# Engineering a nanobody against odorant binding protein 14

Target, odorant binding protein 14: MVKYMLNAVVLFCLMGYLSAGEIPQEFKEVAGDIPKSCIAETGVTVDLIERARTGDLAEDGNLKCYLKCIMVNLGMISEKGLNFEKMIEMVQADMKDLAKQLSTTCKDIKPNAEGDQCQLAFDFMKCFYKGFPNDFFVL

Starting nanobody (numbered sequentially, not by an antibody scheme): QLQLVESGGGLVQAGGSLRLSCTASGSSVGMGWFRQGPGKEREFVAYIQQATGKTYYADSVKGRFTISRDNAKNTLYLQMNSLKSEDTAVYYCAAAFLSRDGTPVWGKGTRVTVSS

Modelled complex:
Amino acid sequence: MVKYMLNAVVLFCLMGYLSAGEIPQEFKEVAGDIPKSCIAETGVTVDLIERARTGDLAEDGNLKCYLKCIMVNLGMISEKGLNFEKMIEMVQADMKDLAKQLSTTCKDIKPNAEGDQCQLAFDFMKCFYKGFPNDFFVL
Amino acid sequence: QLQLVESGGGLVQAGGSLRLSCTASGSSVGMGWFRQGPGKEREFVAYIQQATGKTYYADSVKGRFTISRDNAKNTLYLQMNSLKSEDTAVYYCAAAFLSRDGTPVWGKGTRVTVSS
């Protein structure tokens, strides 16, 4: 119970800070709700997303494709794989150091022979959690 | 920090057209247009996601306004057709980022006045 309560508080704070922040509520509801769109596109359950936020990355195809959907919408995945330059560009100063560290630590995460981008996103998130568990988040 | 410069505002007759531009110095999660009419709160107009090109519009402008982006020029456009007096406002370009404080980047705005 204490473990889940602490994780929920941390996830809530990170989600609050990682959201579009002080932009008008209409912007968030109409233009910027990438997680809602990706849940609808992939059919992933909210339970699996919440488990992923604690580092419990289930081997579930819908979760993998949810992570890919998020990363594609943020520009972090392209046809060539992970785009660390865009990852660093899209964050503001408070996250620049983390993005640079990810680009170094996880630089060797590559698409498999089939070019499965859902697996690519999943492998990146595993690398993120392993390298930076205290900074780890899932939108 | 990303810099946003709007242009293209002016005076136009009702029923007319105008195109706004916003030049960005770099990339973001997405970009959009907001507007603030006299004595009103700032309201959403249109948004485009950087990576996917997906677009979103306020109901009040659907079918009349078109948002687009020229990635080679880092320029966001808002094509405004069939303008009405209710469209009179200062139009702001905005860019969305991931950040812990959640602060968006805003342009300085460009004024559009629709006369009858």

All structures and outcomes below are computational predictions, and none has been tested by experiment.

## Round 1: Leu98Tyr

Against the starting nanobody, the first parent, Leu98Tyr was predicted to be worse. Binder Leu98 had rested against the target's hydrophobic Leu74, Val91 and Leu139, while its backbone hydrogen-bonded to that of target Met90 and Gln92. The mutant could not be placed reliably, although a polar hydroxyl plausibly suited this greasy pocket poorly. Leucine was kept.

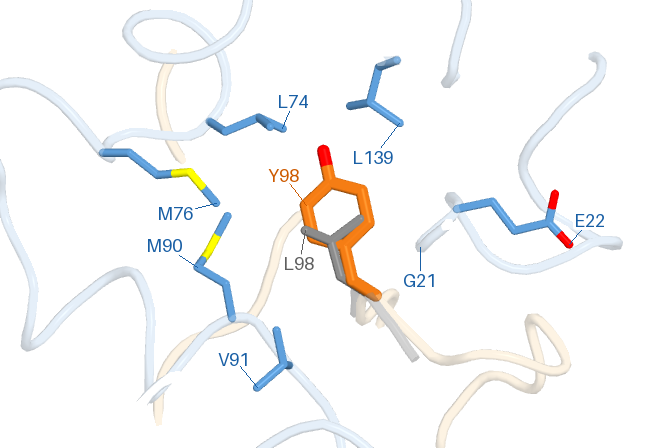
Leu98Tyr, with the old side chain in gray, the new one in orange, and target residues including Leu74, Val91 and Leu139 in blue. Here and below, any dashes link polar atoms that lie close in one sampled model; the text follows the consensus of the predictions, so the two can differ.

## Round 2: Ala51Ser

With Ala51Ser, the nanobody was predicted to bind more loosely than the parent. Binder Ala51 had only grazed the target stretch from Val72 to Gly75. The mutant gave no dependable complex, but one possibility is that the close approach left little room for an added hydroxyl or the water around it. Alanine stayed.

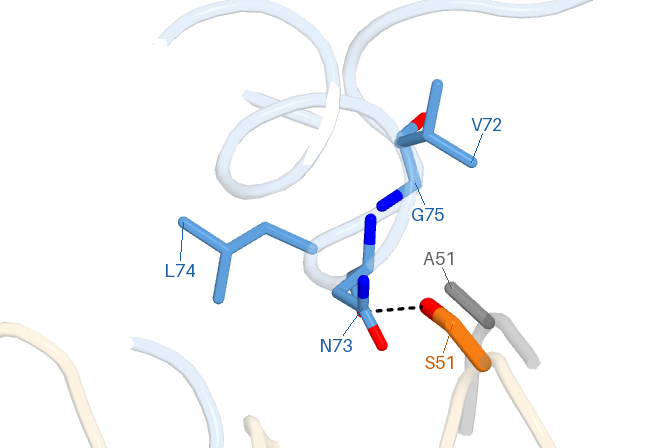
Ala51Ser beside target Val72, Asn73, Leu74 and Gly75.

## Round 3: Lys54Leu/Leu98Phe

Compared with the parent, the binder carrying Lys54Leu/Leu98Phe showed a loss of predicted affinity. One mutation removed a positive charge lying at the fringe of target Ser37 and Asn73, and the other replaced the pocket leucine with a rigid ring. The binding mode became uncertain, and neither change could be blamed separately. Both were dropped.

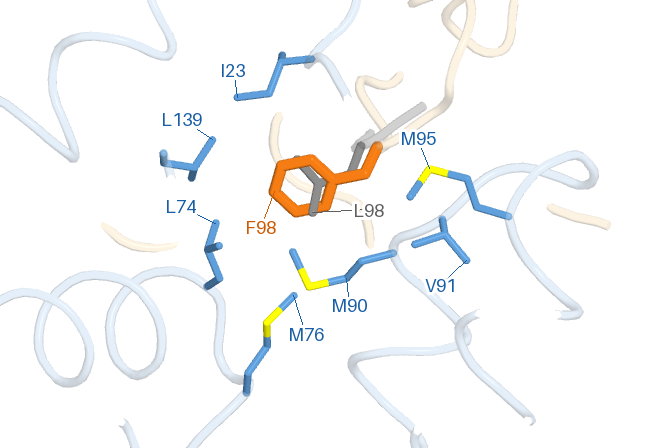
Leu98Phe among target residues including Leu74, Met76, Met90 and Val91.

## Round 4: Asp101Gly/Pro104Glu

Asp101Gly/Pro104Glu was computed to be far worse than the parent, which was retained. Binder Asp101 had sat near the like-charged target Asp94, and binder Pro104 had leaned on target Ile23. No reliable complex emerged. Any relief of repulsion may have been outweighed by putting a charge beside isoleucine, or by loosening a loop that both gained a glycine and lost a proline.

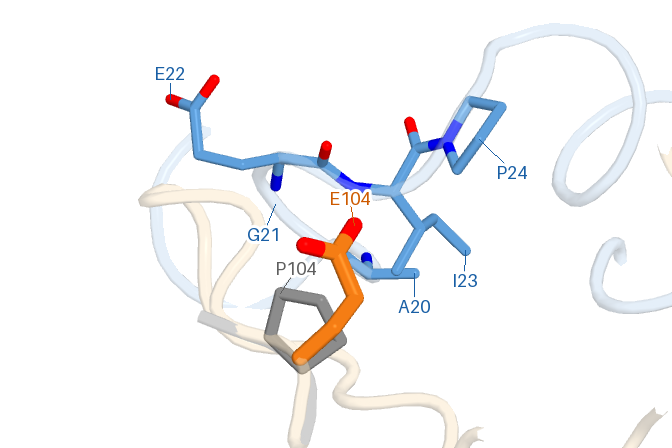
Pro104Glu superimposed on the parent's pose, near target Glu22, Ile23 and Pro24.

## Round 5: Gly102Phe/Thr103Pro

Gly102Phe/Thr103Pro was predicted to tighten binding, and this variant became the parent. Binder Gly102 had made no lasting contact, whereas phenylalanine reached target Ala31 and Leu139, presumably burying more nonpolar surface. Binder Pro103 lay against target Gln92 but gave up threonine's hydrogen bond to it.

Elsewhere, binder Lys54 gained a salt bridge to target Asp33 and binder Arg100 a hydrogen bond to the backbone of target Phe136, while binder Leu98 lost its backbone bond to Gln92. This round alone could not divide the credit between the mutations.

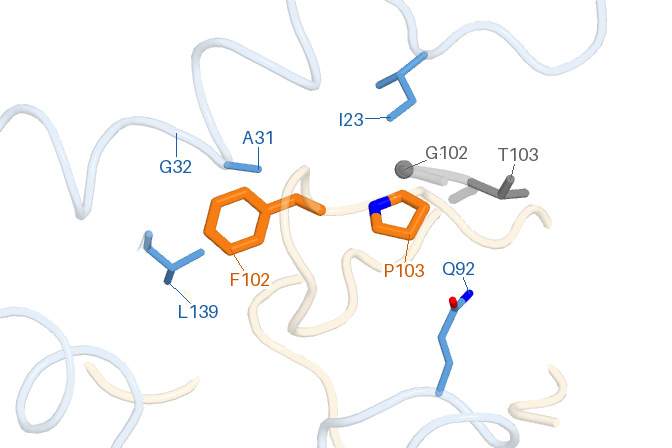
Gly102Phe/Thr103Pro near target Ala31, Gln92 and Leu139, with the old binder superimposed on the new pose.

## Round 6: Gln50Asp/Ser99Gly

Relative to the parent, Gln50Asp/Ser99Gly brought a gain in predicted affinity and was carried forward. Neither residue at binder position 50 held a steady contact in these models, and position 99 only skimmed the target. However, the neighbouring Leu98 recovered its backbone hydrogen bond with target Gln92. Glycine's flexibility may have let the loop settle, though its effect was not separated from that of the aspartate.

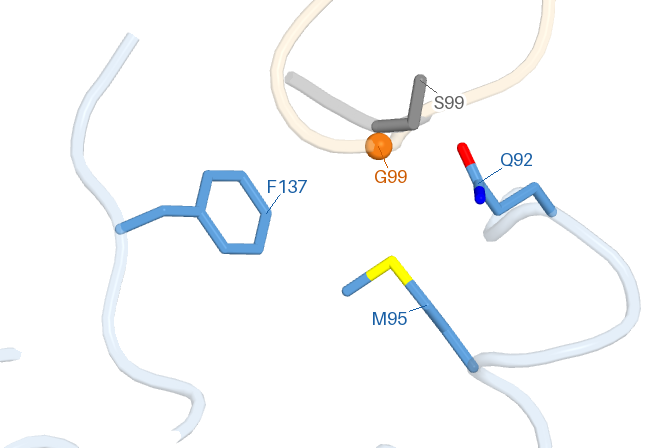
Ser99Gly beside target Gln92, Met95 and Phe137.

## Round 7: Thr52Gln/Leu98Trp

Thr52Gln/Leu98Trp was modelled as worse than the parent and was set aside. Binder position 52 touched target Asn73 either way. Tryptophan kept the backbone bonds at position 98 and reached target Met76 and Met87, but lost Leu139. Binder Gln49 also parted from target Ile34, and binder Arg100 from the backbone of target Phe136. The larger side chains may have made their new contacts at the expense of the surrounding fit.

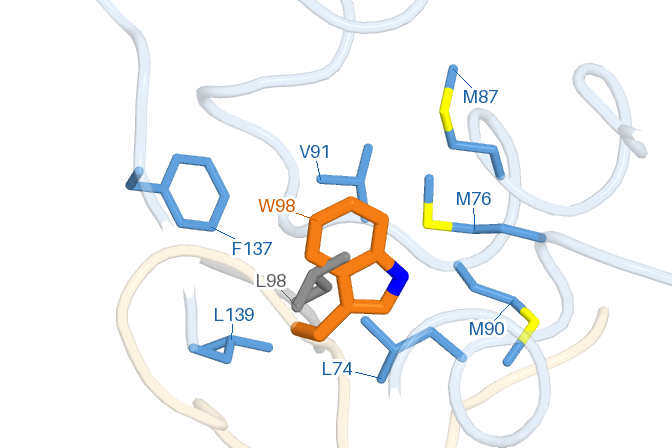
Leu98Trp among target residues including Met76, Met87, Phe137 and Leu139.

## Round 8: Pro103Thr

With the reversion Pro103Thr, the nanobody was predicted to bind more tightly, and it replaced the parent. Threonine hydrogen-bonded to target Gln92, whose amide suits a polar partner, where proline had merely touched it. Nonpolar contacts also shifted: target Met90 and Leu74 lost binder Leu98 but gained binder Val29 and Phe102, respectively. Since removing the proline helped, Phe102 was the likelier source of the gain in round 5.

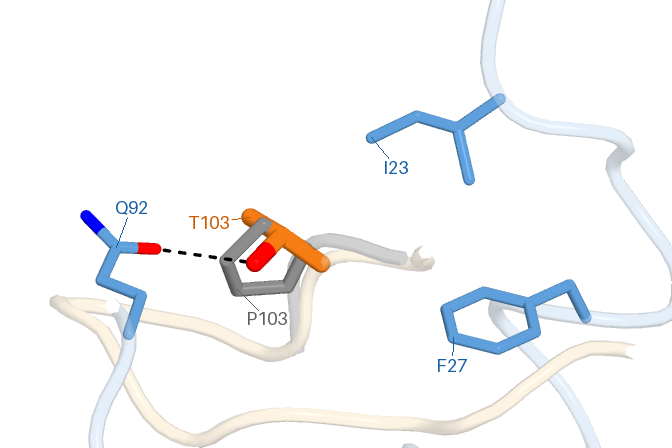
Pro103Thr with target Ile23, Phe27 and Gln92.

## Round 9: Gly99Met/Phe102Tyr

In comparison with the parent, Gly99Met/Phe102Tyr showed a large loss of computed affinity and was discarded. Binder Phe102 had nestled among target Ala31, Gly32, Leu74 and Leu139, a patch offering no polar side chain to a tyrosine hydroxyl. Methionine also added bulk where binder Gly99 had brushed target Gln92, Met95 and Phe137. Either could have disrupted the fit, but there was no trustworthy model to show how.

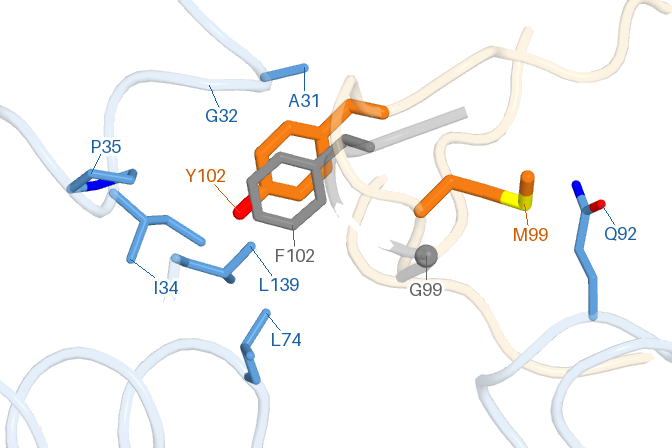
Gly99Met/Phe102Tyr near target Ala31, Gly32, Leu74, Gln92 and Leu139.

## Round 10: Gly26Tyr/Phe97Leu

Gly26Tyr/Phe97Leu was predicted to be better than the parent and took its place. Binder Tyr26 lay against target Glu89, where glycine had made no steady contact. Binder Leu97 kept phenylalanine's contacts with target Met90 and Gln92 but not Val91. Nearby, the backbone of binder Ser28 gained a hydrogen bond to target Lys86, while binder Ser27 stopped packing against Glu89. A better fit along this target helix may explain the gain, though neither mutation was tested alone.

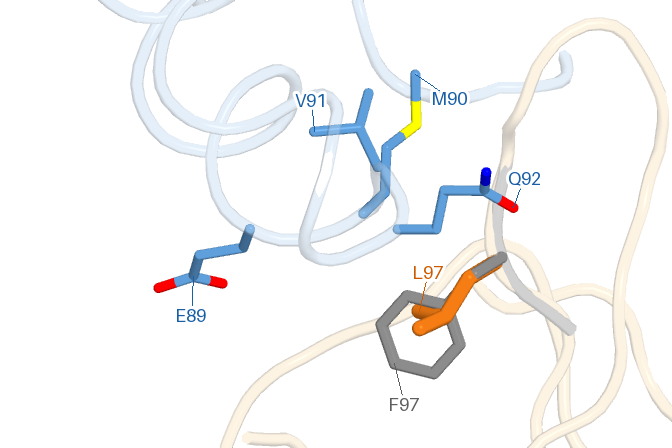
Phe97Leu beside target Glu89, Met90, Val91 and Gln92.

## Round 11: Ala51Thr/Thr103Phe

With Ala51Thr/Thr103Phe, binding was predicted to be far looser, so the parent stood. The variant had no well-defined placement on the target. Phenylalanine removed the hydroxyl from binder position 103, the hydrogen-bond partner of target Gln92, while threonine added bulk and polarity beside target Val72 to Gly75. Rounds 2 and 8 suggested that both changes could have been costly.

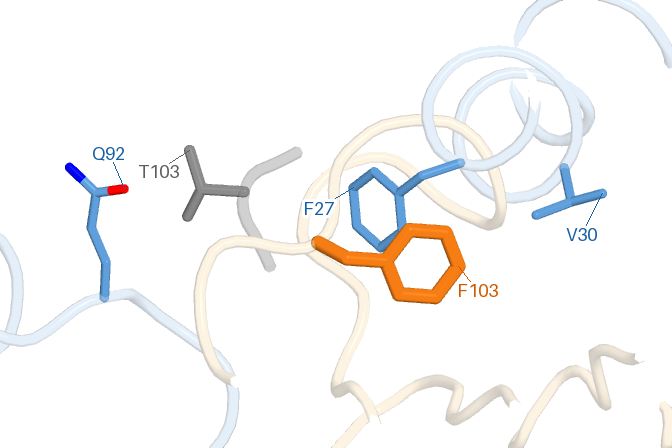
Thr103Phe superimposed on the parent's pose, with target Phe27, Val30 and Gln92.

## Round 12: Asp50Glu/Leu97Ser

Compared with the parent, the binder carrying Asp50Glu/Leu97Ser lost predicted affinity and was not kept. Binder Asp50 by now formed a salt bridge with target Lys86, which glutamate preserved. Serine at position 97, however, lost target Met90 and scarcely reached Gln92. The backbone bonds from binder Leu98 to target Met90 and from binder Ser28 to target Lys86 also disappeared. Lost hydrophobic support was a plausible cause, although the longer acid may have contributed.

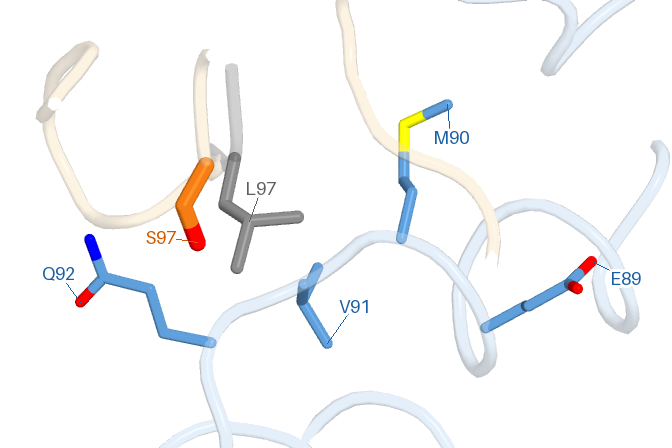
Leu97Ser beside target Glu89, Met90, Val91 and Gln92.

## Round 13: Asp50Thr/Ala96Met

Asp50Thr/Ala96Met was computed to be far worse than the parent and was rejected. Methionine kept alanine's contact with target Phe27 and added Ala31, but neutral threonine lost the salt bridge to target Lys86. Binder Ser27 also exchanged its hydrogen bonds to target Glu89 for bonding to Lys86. The added nonpolar contact apparently did not make up for the disturbed polar network, and may itself have involved crowding.

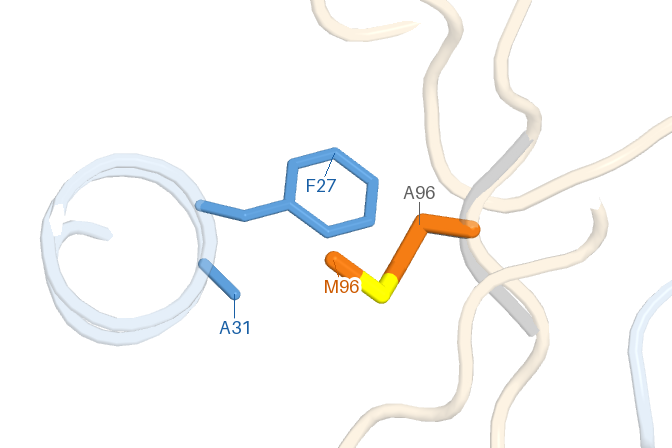
Ala96Met with target Phe27 and Ala31.

## Round 14: Ser27Lys/Ala96Met

The Ser27Lys/Ala96Met nanobody was predicted to bind much more loosely, leaving the parent in place. Binder Met96 again met target Phe27 and Ala31. Binder Lys27 lay along target Lys86 and Glu89, without serine's hydrogen bonds or a salt bridge to replace them. This round and the previous one shared both Met96 and the loss of bonds to Glu89, so either feature could have been responsible.

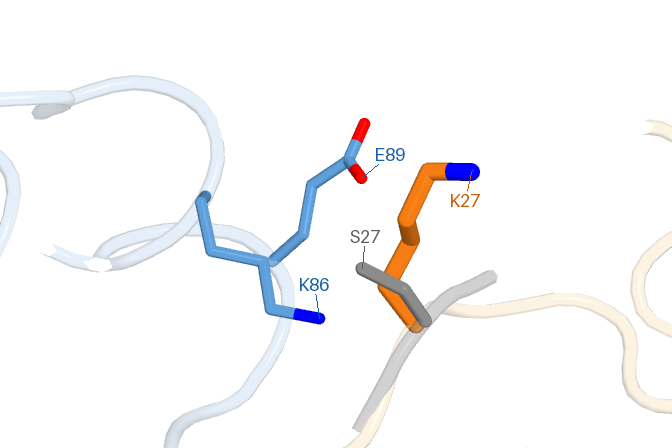
Ser27Lys with target Lys86 and Glu89.

## Round 15: Ala96Leu/Leu98Phe

Relative to the parent, Ala96Leu/Leu98Phe showed essentially no change in predicted affinity and was not adopted. Binder Leu96 still touched target Phe27. Binder Phe98 preserved the backbone bonds and added target Leu74, Met76 and Met90 to its contacts, but binder Ser28, Val29 and Phe44 lost their hold on target Lys86, Met90 and Val30, respectively. Gains and losses may have cancelled. Larger residues were thus tolerated at both positions, at least in this combination.

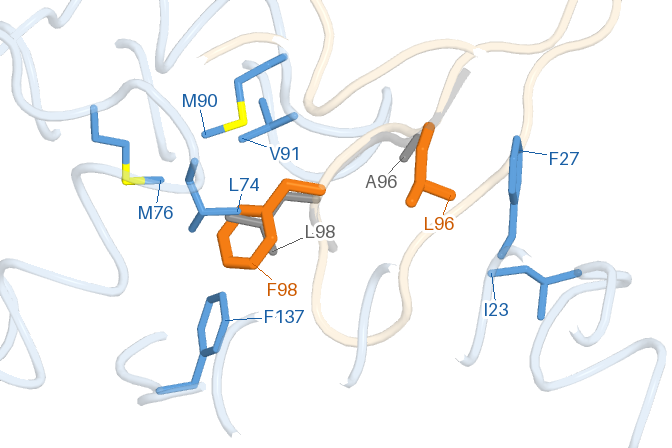
Ala96Leu/Leu98Phe among target residues including Phe27, Leu74, Met76 and Met90.

## The resulting design

The best design was that of round 10, predicted to be far better than the start. It carried Gly26Tyr/Gln50Asp/Phe97Leu/Ser99Gly/Gly102Phe.

Final sequence: QLQLVESGGGLVQAGGSLRLSCTASYSSVGMGWFRQGPGKEREFVAYIQDATGKTYYADSVKGRFTISRDNAKNTLYLQMNSLKSEDTAVYYCAAALLGRDFTPVWGKGTRVTVSS

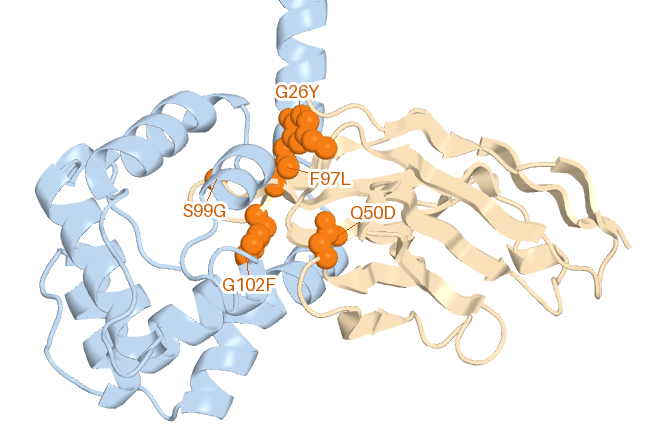
The final complex, with the target in pale blue, the binder in pale orange and the side chains that differ from the start as orange spheres.

## What this target wants from a binder

The predictions favored a hydrophobic centre held by backbone hydrogen bonds. Binder Leu98 paired with the backbone of target Met90 and Gln92 and set its side chain against Val91, Phe137 and Leu139. Around it, the preferred binder had a nonpolar Leu97 on target Met90, glycine at 99, and a plain aromatic ring at 102 spanning target Ala31, Leu74 and Leu139. Binder Phe34, Ala96, Pro104 and Trp106 covered the target's Ile23, Pro24 and Phe27.

At the rim, the models favored matched polar partners: binder Ser27, flanked by Tyr26, for target Glu89; binder Thr103 for target Gln92; and binder Asp50 and Lys54 for the opposite charges of target Lys86 and Asp33.

Single mutations argued against serine at binder position 51, tyrosine at 98 and proline at 103. Paired mutations cast less certain doubt on Lys27, Met96, Ser97, Met99, Tyr102, Phe103 and Glu104 in the binder. No variant with an aromatic residue at 98 surpassed its parent, so the predictions favored preserving the surrounding fit over simply filling the pocket further.